Designing a minibinder against RecX

The target was the regulatory protein RecX from Aliagarivorans, or possibly one domain of it. Its site spans helices and loops, mixing hydrophobic side chains with polar groups and arginines.

Target sequence: MTTPKAAVSAAMQLLSRRNYSEQQLFQKLLTKDFSDEQAQLACDYAIENGWLNDRIYAEQLVRSQFSKAYGPKRASMYLQSKGIAANLASEIVAEPDWDWYAALEKAFHRKYTASDLKNWQQRSKVSAYLYRRGFASDLINILYQEVTSEDGE

Starting 67-residue binder: SLKDEIRAVMKRVREALKEFGYPVDEPKTDAAFERQVEAAAKGGDAELRQLLALFQGLIALLEEENR

Folding the sequences together gives this model.
Amino acid sequence: MTTPKAAVSAAMQLLSRRNYSEQQLFQKLLTKDFSDEQAQLACDYAIENGWLNDRIYAEQLVRSQFSKAYGPKRASMYLQSKGIAANLASEIVAEPDWDWYAALEKAFHRKYTASDLKNWQQRSKVSAYLYRRGFASDLINILYQEVTSEDGE
Amino acid sequence: SLKDEIRAVMKRVREALKEFGYPVDEPKTDAAFERQVEAAAKGGDAELRQLLALFQGLIALLEEENR
Repeated sequence: MTTPKAAVSAAMQLLSRRNYSEQQLFQKLLTKDFSDEQAQLACDYAIENGWLNDRIYAEQLVRSQFSKAYGPKRASMYLQSKGIAANLASEIVAEPDWDWYAALEKAFHRKYTASDLKNWQQRSKVSAYLYRRGFASDLINILYQEVTSEDGE
Repeated sequence: SLKDEIRAVMKRVREALKEFGYPVDEPKTDAAFERQVEAAAKGGDAELRQLLALFQGLIALLEEENR
């Protein structure tokens, strides 16, 4: 099997500028008029040489989402939108390295304080916001317990 | 050109080094740059190892063209 030099060169040119998922790189090569076979062989060659790696890219993407105080549900959807397989996206966001509670605290404190949790209408509004950022109700409720229990106990 | 691609990878490496808190000095040669990145990559950072592999691949291609 002859390695397609032109497709590999195009892949390296693309990868020199930014990282990609395998799916993204494959599609980019198709837009450059390479055949499916040429594009796949180039992706396989890049994987073999360590230039292309969906796990590394997924970690990079989660790190960016985490630093912006997004939650694991939103981070997982973001990974999938970048061509990361759903099972890998789920695996990466579940890694213990990500302190999603810390990200939740950061998201909450950017916009709210404990006083915004005094009644159910305000809590409902805060919860909707945090849910849209990708946090689950169980973790949000833990935050509320921590934030309201510190005062005057 | 391969030289432009190498420069682009070097930019990506510098951004990654800064993000991970490593020193970002301007190396005088490609060899000095490679040693700097190799030292940082030994810290276990998979992203730096990926970028190093790409840099080395591009350097190998440039050397092949110059023969």

All structures and outcomes here were computed, with nothing measured at the bench. Each variant was made from, and compared with, the best design so far.

The first variant, Ala53Asn + Leu54Ile in helix 3, left predicted binding about the same. Asn53 kept the hydrogen bond to target Trp51, which uses the binder's backbone, and Ile54 lay against target Leu15 and Trp51 as the similarly hydrophobic leucine had. The starting design stayed.

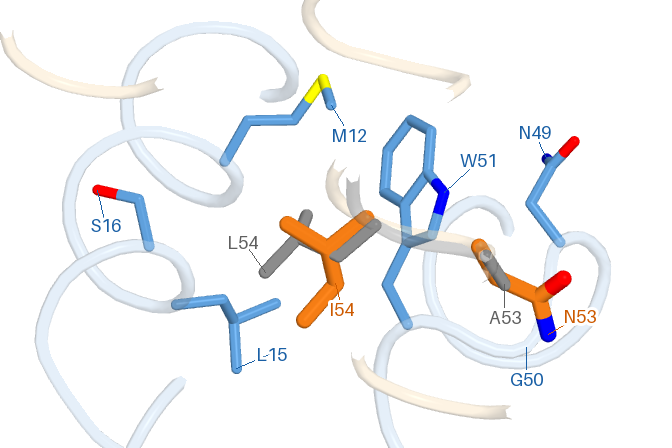
Ala53Asn + Leu54Ile, with old side chains in gray, new ones in orange, and target residues including Leu15 and Trp51 in blue. Only one of the repeated predictions is pictured each time, with dashes for its possible hydrogen bonds; the description keeps to bonds found in a majority of the models.

With Arg12Gly + Glu47Arg, predicted binding was weaker. In helix 1, Arg12 had hydrogen bonded to the backbone of target Leu15 and rested against Arg18 and Asn19; glycine made no lasting contact. In helix 3, Glu47 had hydrogen bonded to target Gln60 and formed a salt bridge with Arg63, whereas arginine lay against Asn19 and Ile56. Either loss could be responsible.

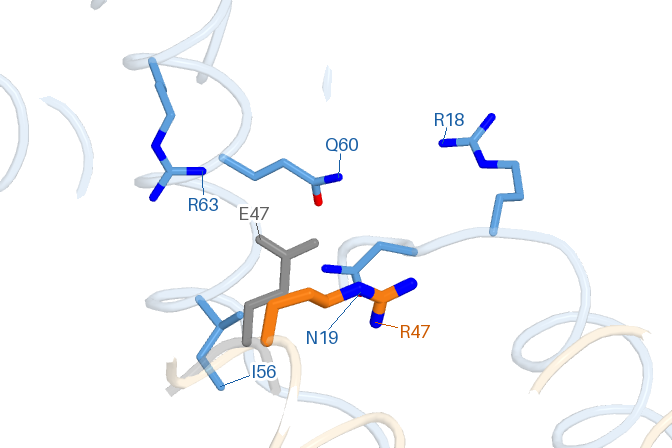
Glu47Arg with target Asn19, Ile56, Gln60 and Arg63.

Arg12Ile + Gln50Glu was far less likely to bind, by the model, and could not be placed reliably. Gln50 in helix 3 had hydrogen bonded to target Asn19 and the Trp51 backbone. Glutamate lacks its amide donor, and isoleucine cannot reproduce the binder's Arg12 hydrogen bond, so both may have contributed.

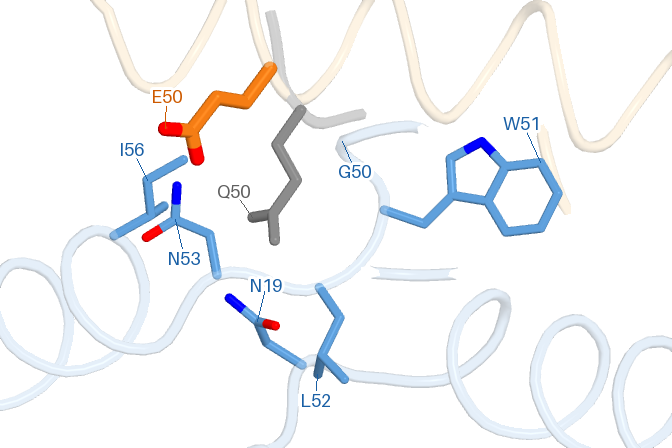
Gln50Glu laid onto the earlier pose, with target Asn19, Trp51 and Ile56.

Ala8Asp + Ala46Glu was computed to be neutral. Ala8 in helix 1 had touched target Ser16 and Arg17, and aspartate turned the latter contact into a salt bridge. Glu46 in helix 3 met target Ile56 as alanine had. The extra charge pair brought no evident net gain, and neither change was kept.

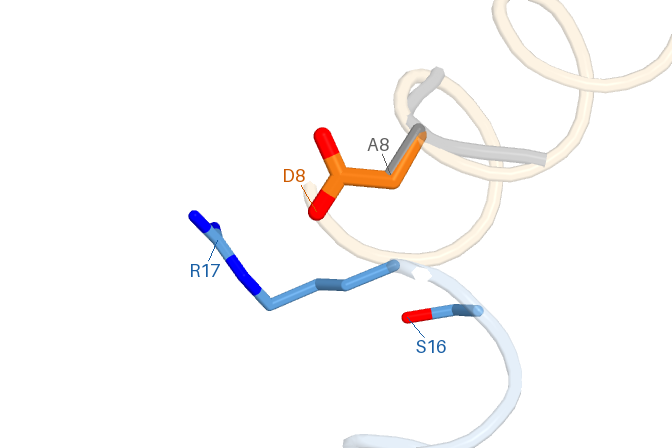
Ala8Asp with target Ser16 and Arg17.

For Glu19Lys + Glu47Ala, predicted binding was much weaker. Both glutamates had formed salt bridges with target Arg63. Lys19 in helix 1 lost contact, Ala47 only grazed target Ile56 and Gln60, and the binder shifted. Acidic partners for that arginine probably help set the orientation.

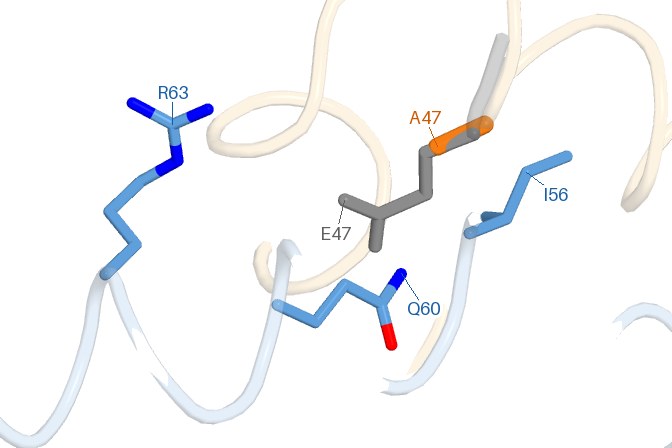
Glu47Ala with target Ile56, Gln60 and Arg63.

Phe20Glu + Glu47Ser was computed to be strongly unfavorable. Phe20 in helix 1 had rested on target Arg63, but its replacement found no steady partner. Ser47, seemingly too short to stand in for glutamate, just brushed target Ile56 and Gln60. The pose moved, and the new acid did not restore the lost salt bridge.

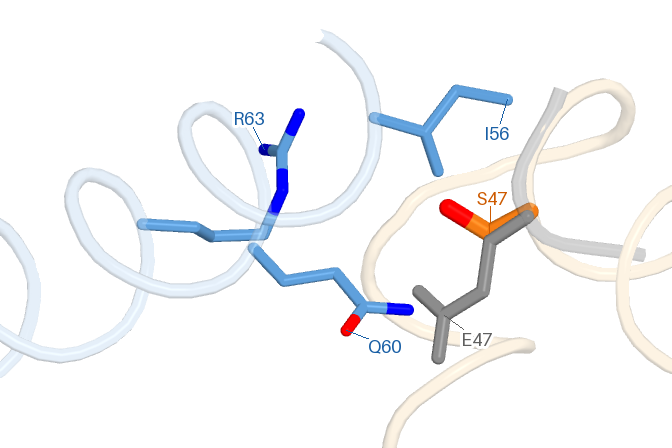
Glu47Ser with target Ile56, Gln60 and Arg63.

By the model, Ala8Glu + Leu54Lys was much less likely to bind. Glu8 lost alanine's contacts with target Ser16 and Arg17. Lys54 stayed against target Leu15 and Trp51 and added hydrogen bonds to Asn19 and the Leu15 backbone, but binder Glu19 and Phe20 let go of target Arg63. A charge among hydrophobic residues may cost more than such bonds repay.

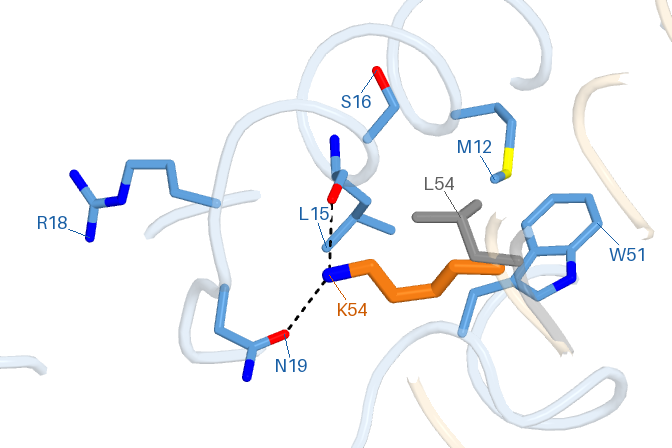
Leu54Lys with target Met12, Leu15, Asn19 and Trp51.

Ala53Gln + Leu54Lys made predicted binding far weaker, leaving no dependable pose. Both original residues had contacted target Trp51. A second setback involving Lys54 suggested that this patch prefers a nonpolar partner, although lysine was never tested alone.

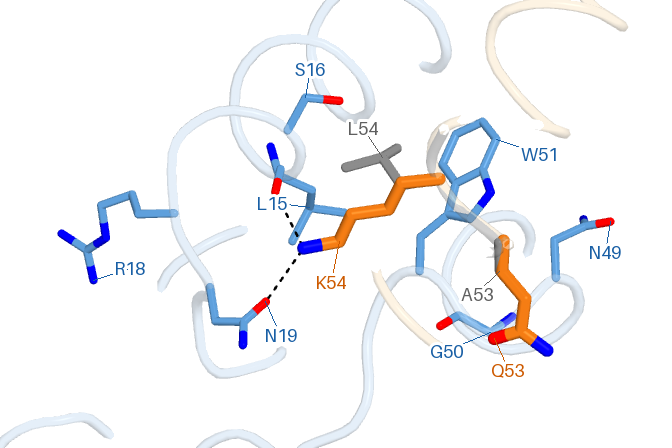
Ala53Gln + Leu54Lys with target Leu15, Gly50 and Trp51.

Glu5Gln + Val9Thr, in helix 1, made little difference to predicted binding and was not kept. Gln5 retained glutamate's contacts with target Gln13 and Ser16 and added a hydrogen bond to the Gln13 backbone. Thr9 only skimmed target Ser16, where valine had sat closely. Small gains and losses may have cancelled.

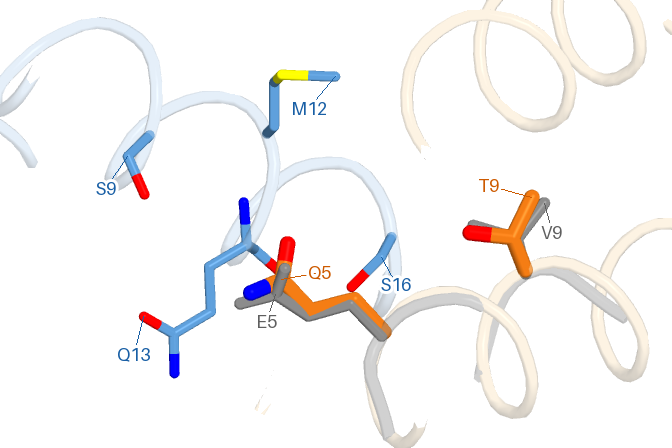
Glu5Gln + Val9Thr with target Gln13 and Ser16.

With Glu5Asp + Ala46Pro, predicted binding was stronger. The shorter Asp5 still touched target Gln13 but exchanged the Ser16 contact for a salt bridge with Arg17. Pro46 kept alanine's contact with target Ile56 and may have steadied the start of helix 3, where proline fits well. Their contributions could not be separated, and both were carried forward.

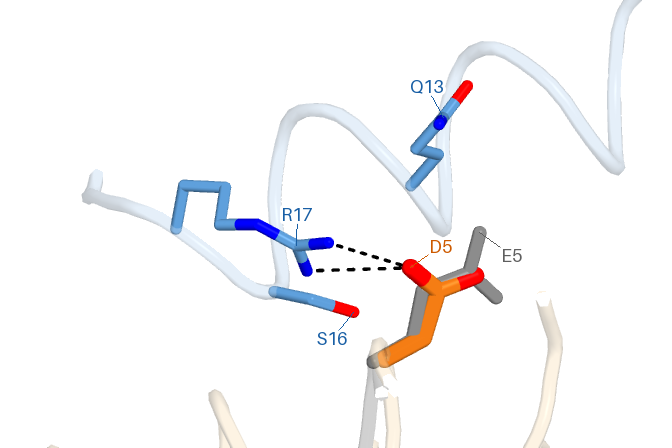
Glu5Asp with target Gln13, Ser16 and Arg17.

Met10Lys + Gln56Arg was computed to be favorable and became the best design so far. Neither position, in helices 1 and 3 respectively, touched the target consistently before or after, so the contacts do not explain the gain.

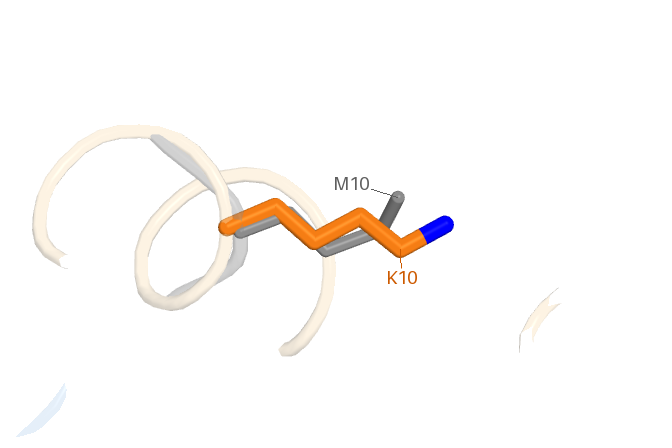
Met10Lys, with no target residue close enough to draw.

Ala8Ile + Leu54Thr gave much weaker predicted binding. Ile8 kept target Arg17 but lost Ser16. Thr54 scarcely reached target Leu15 and Trp51, which leucine had covered. A smaller, more polar side chain probably left this patch underfilled, though bulk at position 8 may also have mattered.

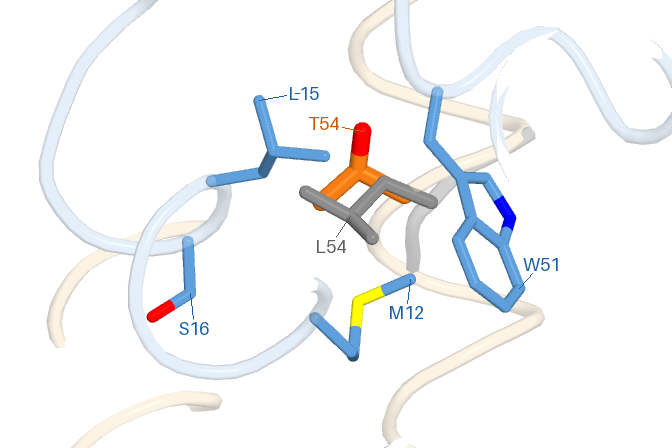
Leu54Thr with target Met12, Leu15, Ser16 and Trp51.

Val13Ile + Asp45Asn was more likely to bind, by the model, and both changes were kept. Neither position 13 in helix 1 nor position 45 in a loop had steady target contacts in either design, and binder Leu61 lost touch with target Met12. An effect on the binder's own fold is possible, but the contacts give no explanation.

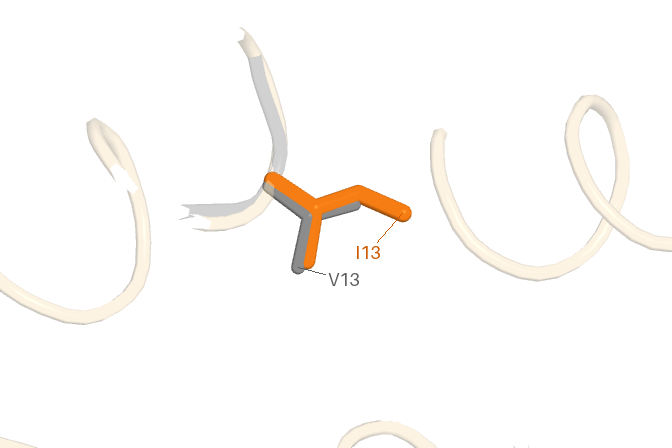
Val13Ile, with no target residue near enough to show.

Asp5Met + Glu47Leu was computed to be highly unfavorable. Met5 touched target Gln13 and Ser16 but lost the Arg17 salt bridge. Leu47 lay against target Glu59 and Arg63 without glutamate's polar bonds. The pose shifted and binder Gln50 lost its hydrogen bonds, suggesting that nonpolar contact could not replace charge pairing.

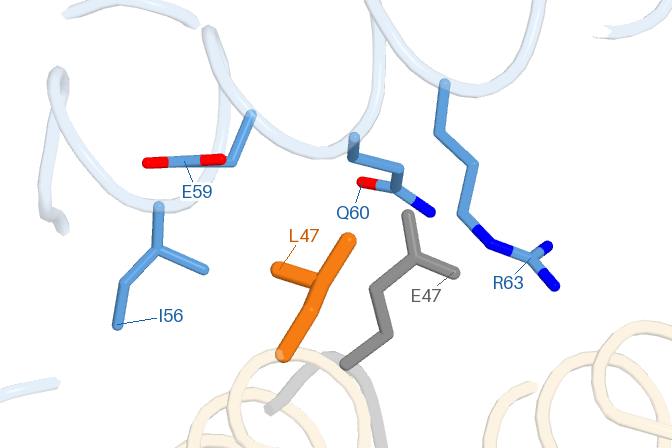
Glu47Leu with target Glu59, Gln60 and Arg63, the old binder laid onto the new pose.

For Gln50Leu + Leu58Val, predicted binding was far weaker. Leu50 still rested on target Trp51 and Ile56, but the hydrogen bonds to Asn19 and the Trp51 backbone were gone. Val58 in helix 3 kept leucine's contact with target Met12. The missing amide is the likelier cause, although it was not isolated.

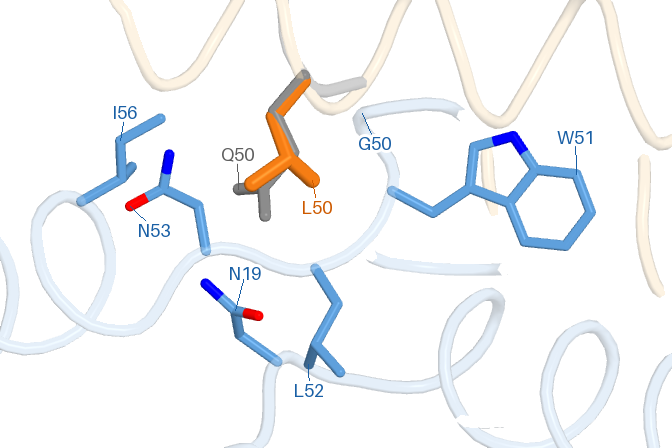
Gln50Leu with target Asn19, Trp51 and Ile56.

The model found Glu47Arg + Ala53Val far less likely to bind and settled on no reliable pose. Arginine put a like charge where glutamate had paired with target Arg63. Valine, branched near the backbone and less suited to helices than alanine, may also have disturbed the bond to target Trp51.

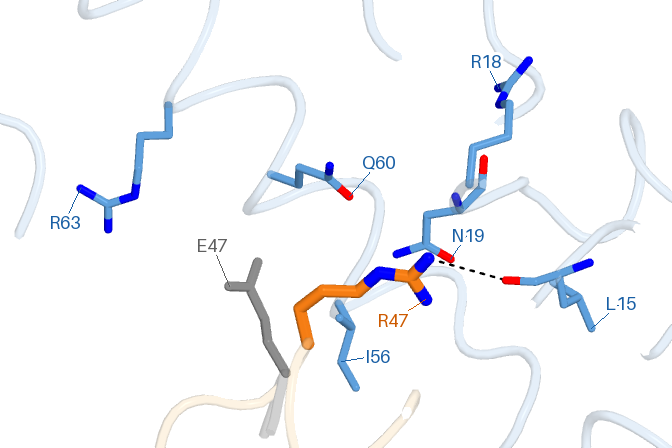
Glu47Arg with target Asn19, Ile56, Gln60 and Arg63.

Glu47Gly + Gln50Arg was computed to be very unfavorable, and its placement was uncertain. Glycine removed the carboxylate that had engaged target Gln60 and Arg63, while arginine was perhaps too long for glutamine's place by target Asn19 and Trp51.

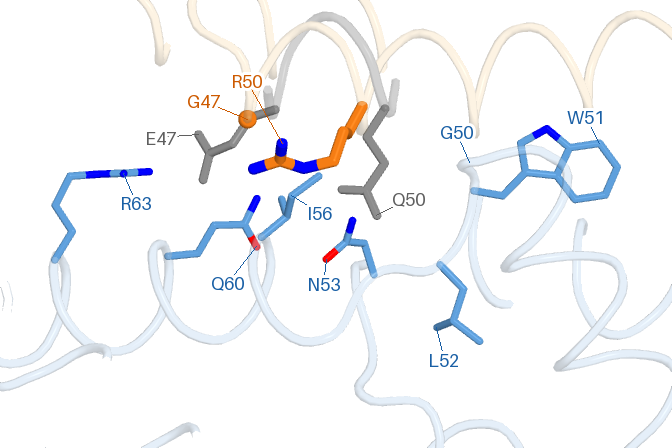
Glu47Gly + Gln50Arg laid onto the earlier pose, with target Trp51, Ile56, Gln60 and Arg63.

Val9Lys + Ala53Ile left predicted binding much weaker. Lys9 kept valine's contact with target Ser16 and gained a hydrogen bond to the Leu15 backbone, while binder Arg12 lost target Arg17 and Asn19. Ile53 gave up the backbone hydrogen bond to target Trp51, only grazing that region. Crowding at either position is plausible.

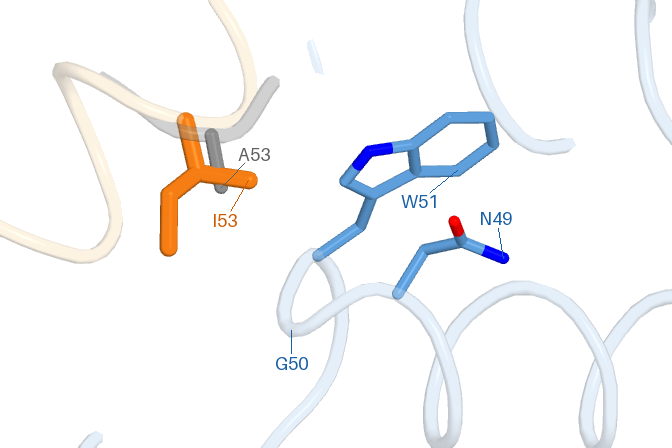
Ala53Ile with target Asn49, Gly50 and Trp51.

The best design overall carried Glu5Asp + Met10Lys + Val13Ile + Asp45Asn + Ala46Pro + Gln56Arg. Its predicted binding was far stronger than that of the start, with a confidently modelled interface.

Final sequence: SLKDDIRAVKKRIREALKEFGYPVDEPKTDAAFERQVEAAAKGGNPELRQLLALFRGLIALLEEENR

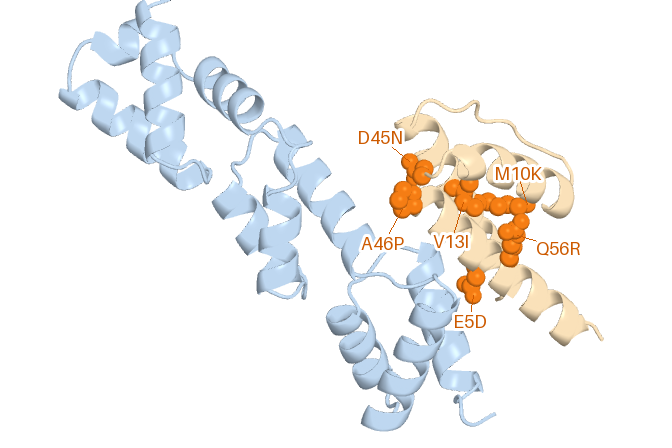
The final complex, with the target pale blue, the binder pale orange and the changed side chains as orange spheres.

The predictions favor a binder whose helix 3 offers glutamate at 47 to target Gln60 and Arg63, glutamine at 50 to target Asn19 and Trp51, and leucine or isoleucine at 54 to target Leu15 and Trp51, with Leu58 covering target Met12. On helix 1, they favor keeping Arg12 by the target's Leu15 backbone, and Glu19 and Phe20 by target Arg63. Asp5, facing target Arg17, was favored together with Pro46, as were paired changes away from the interface. Since changes always came in twos, the warnings are inferences: avoid removing the acid at 47 or the amide at 50, placing a charged or small polar residue at 54, or putting valine or isoleucine at 53, where alanine and asparagine both preserved the bond to target Trp51.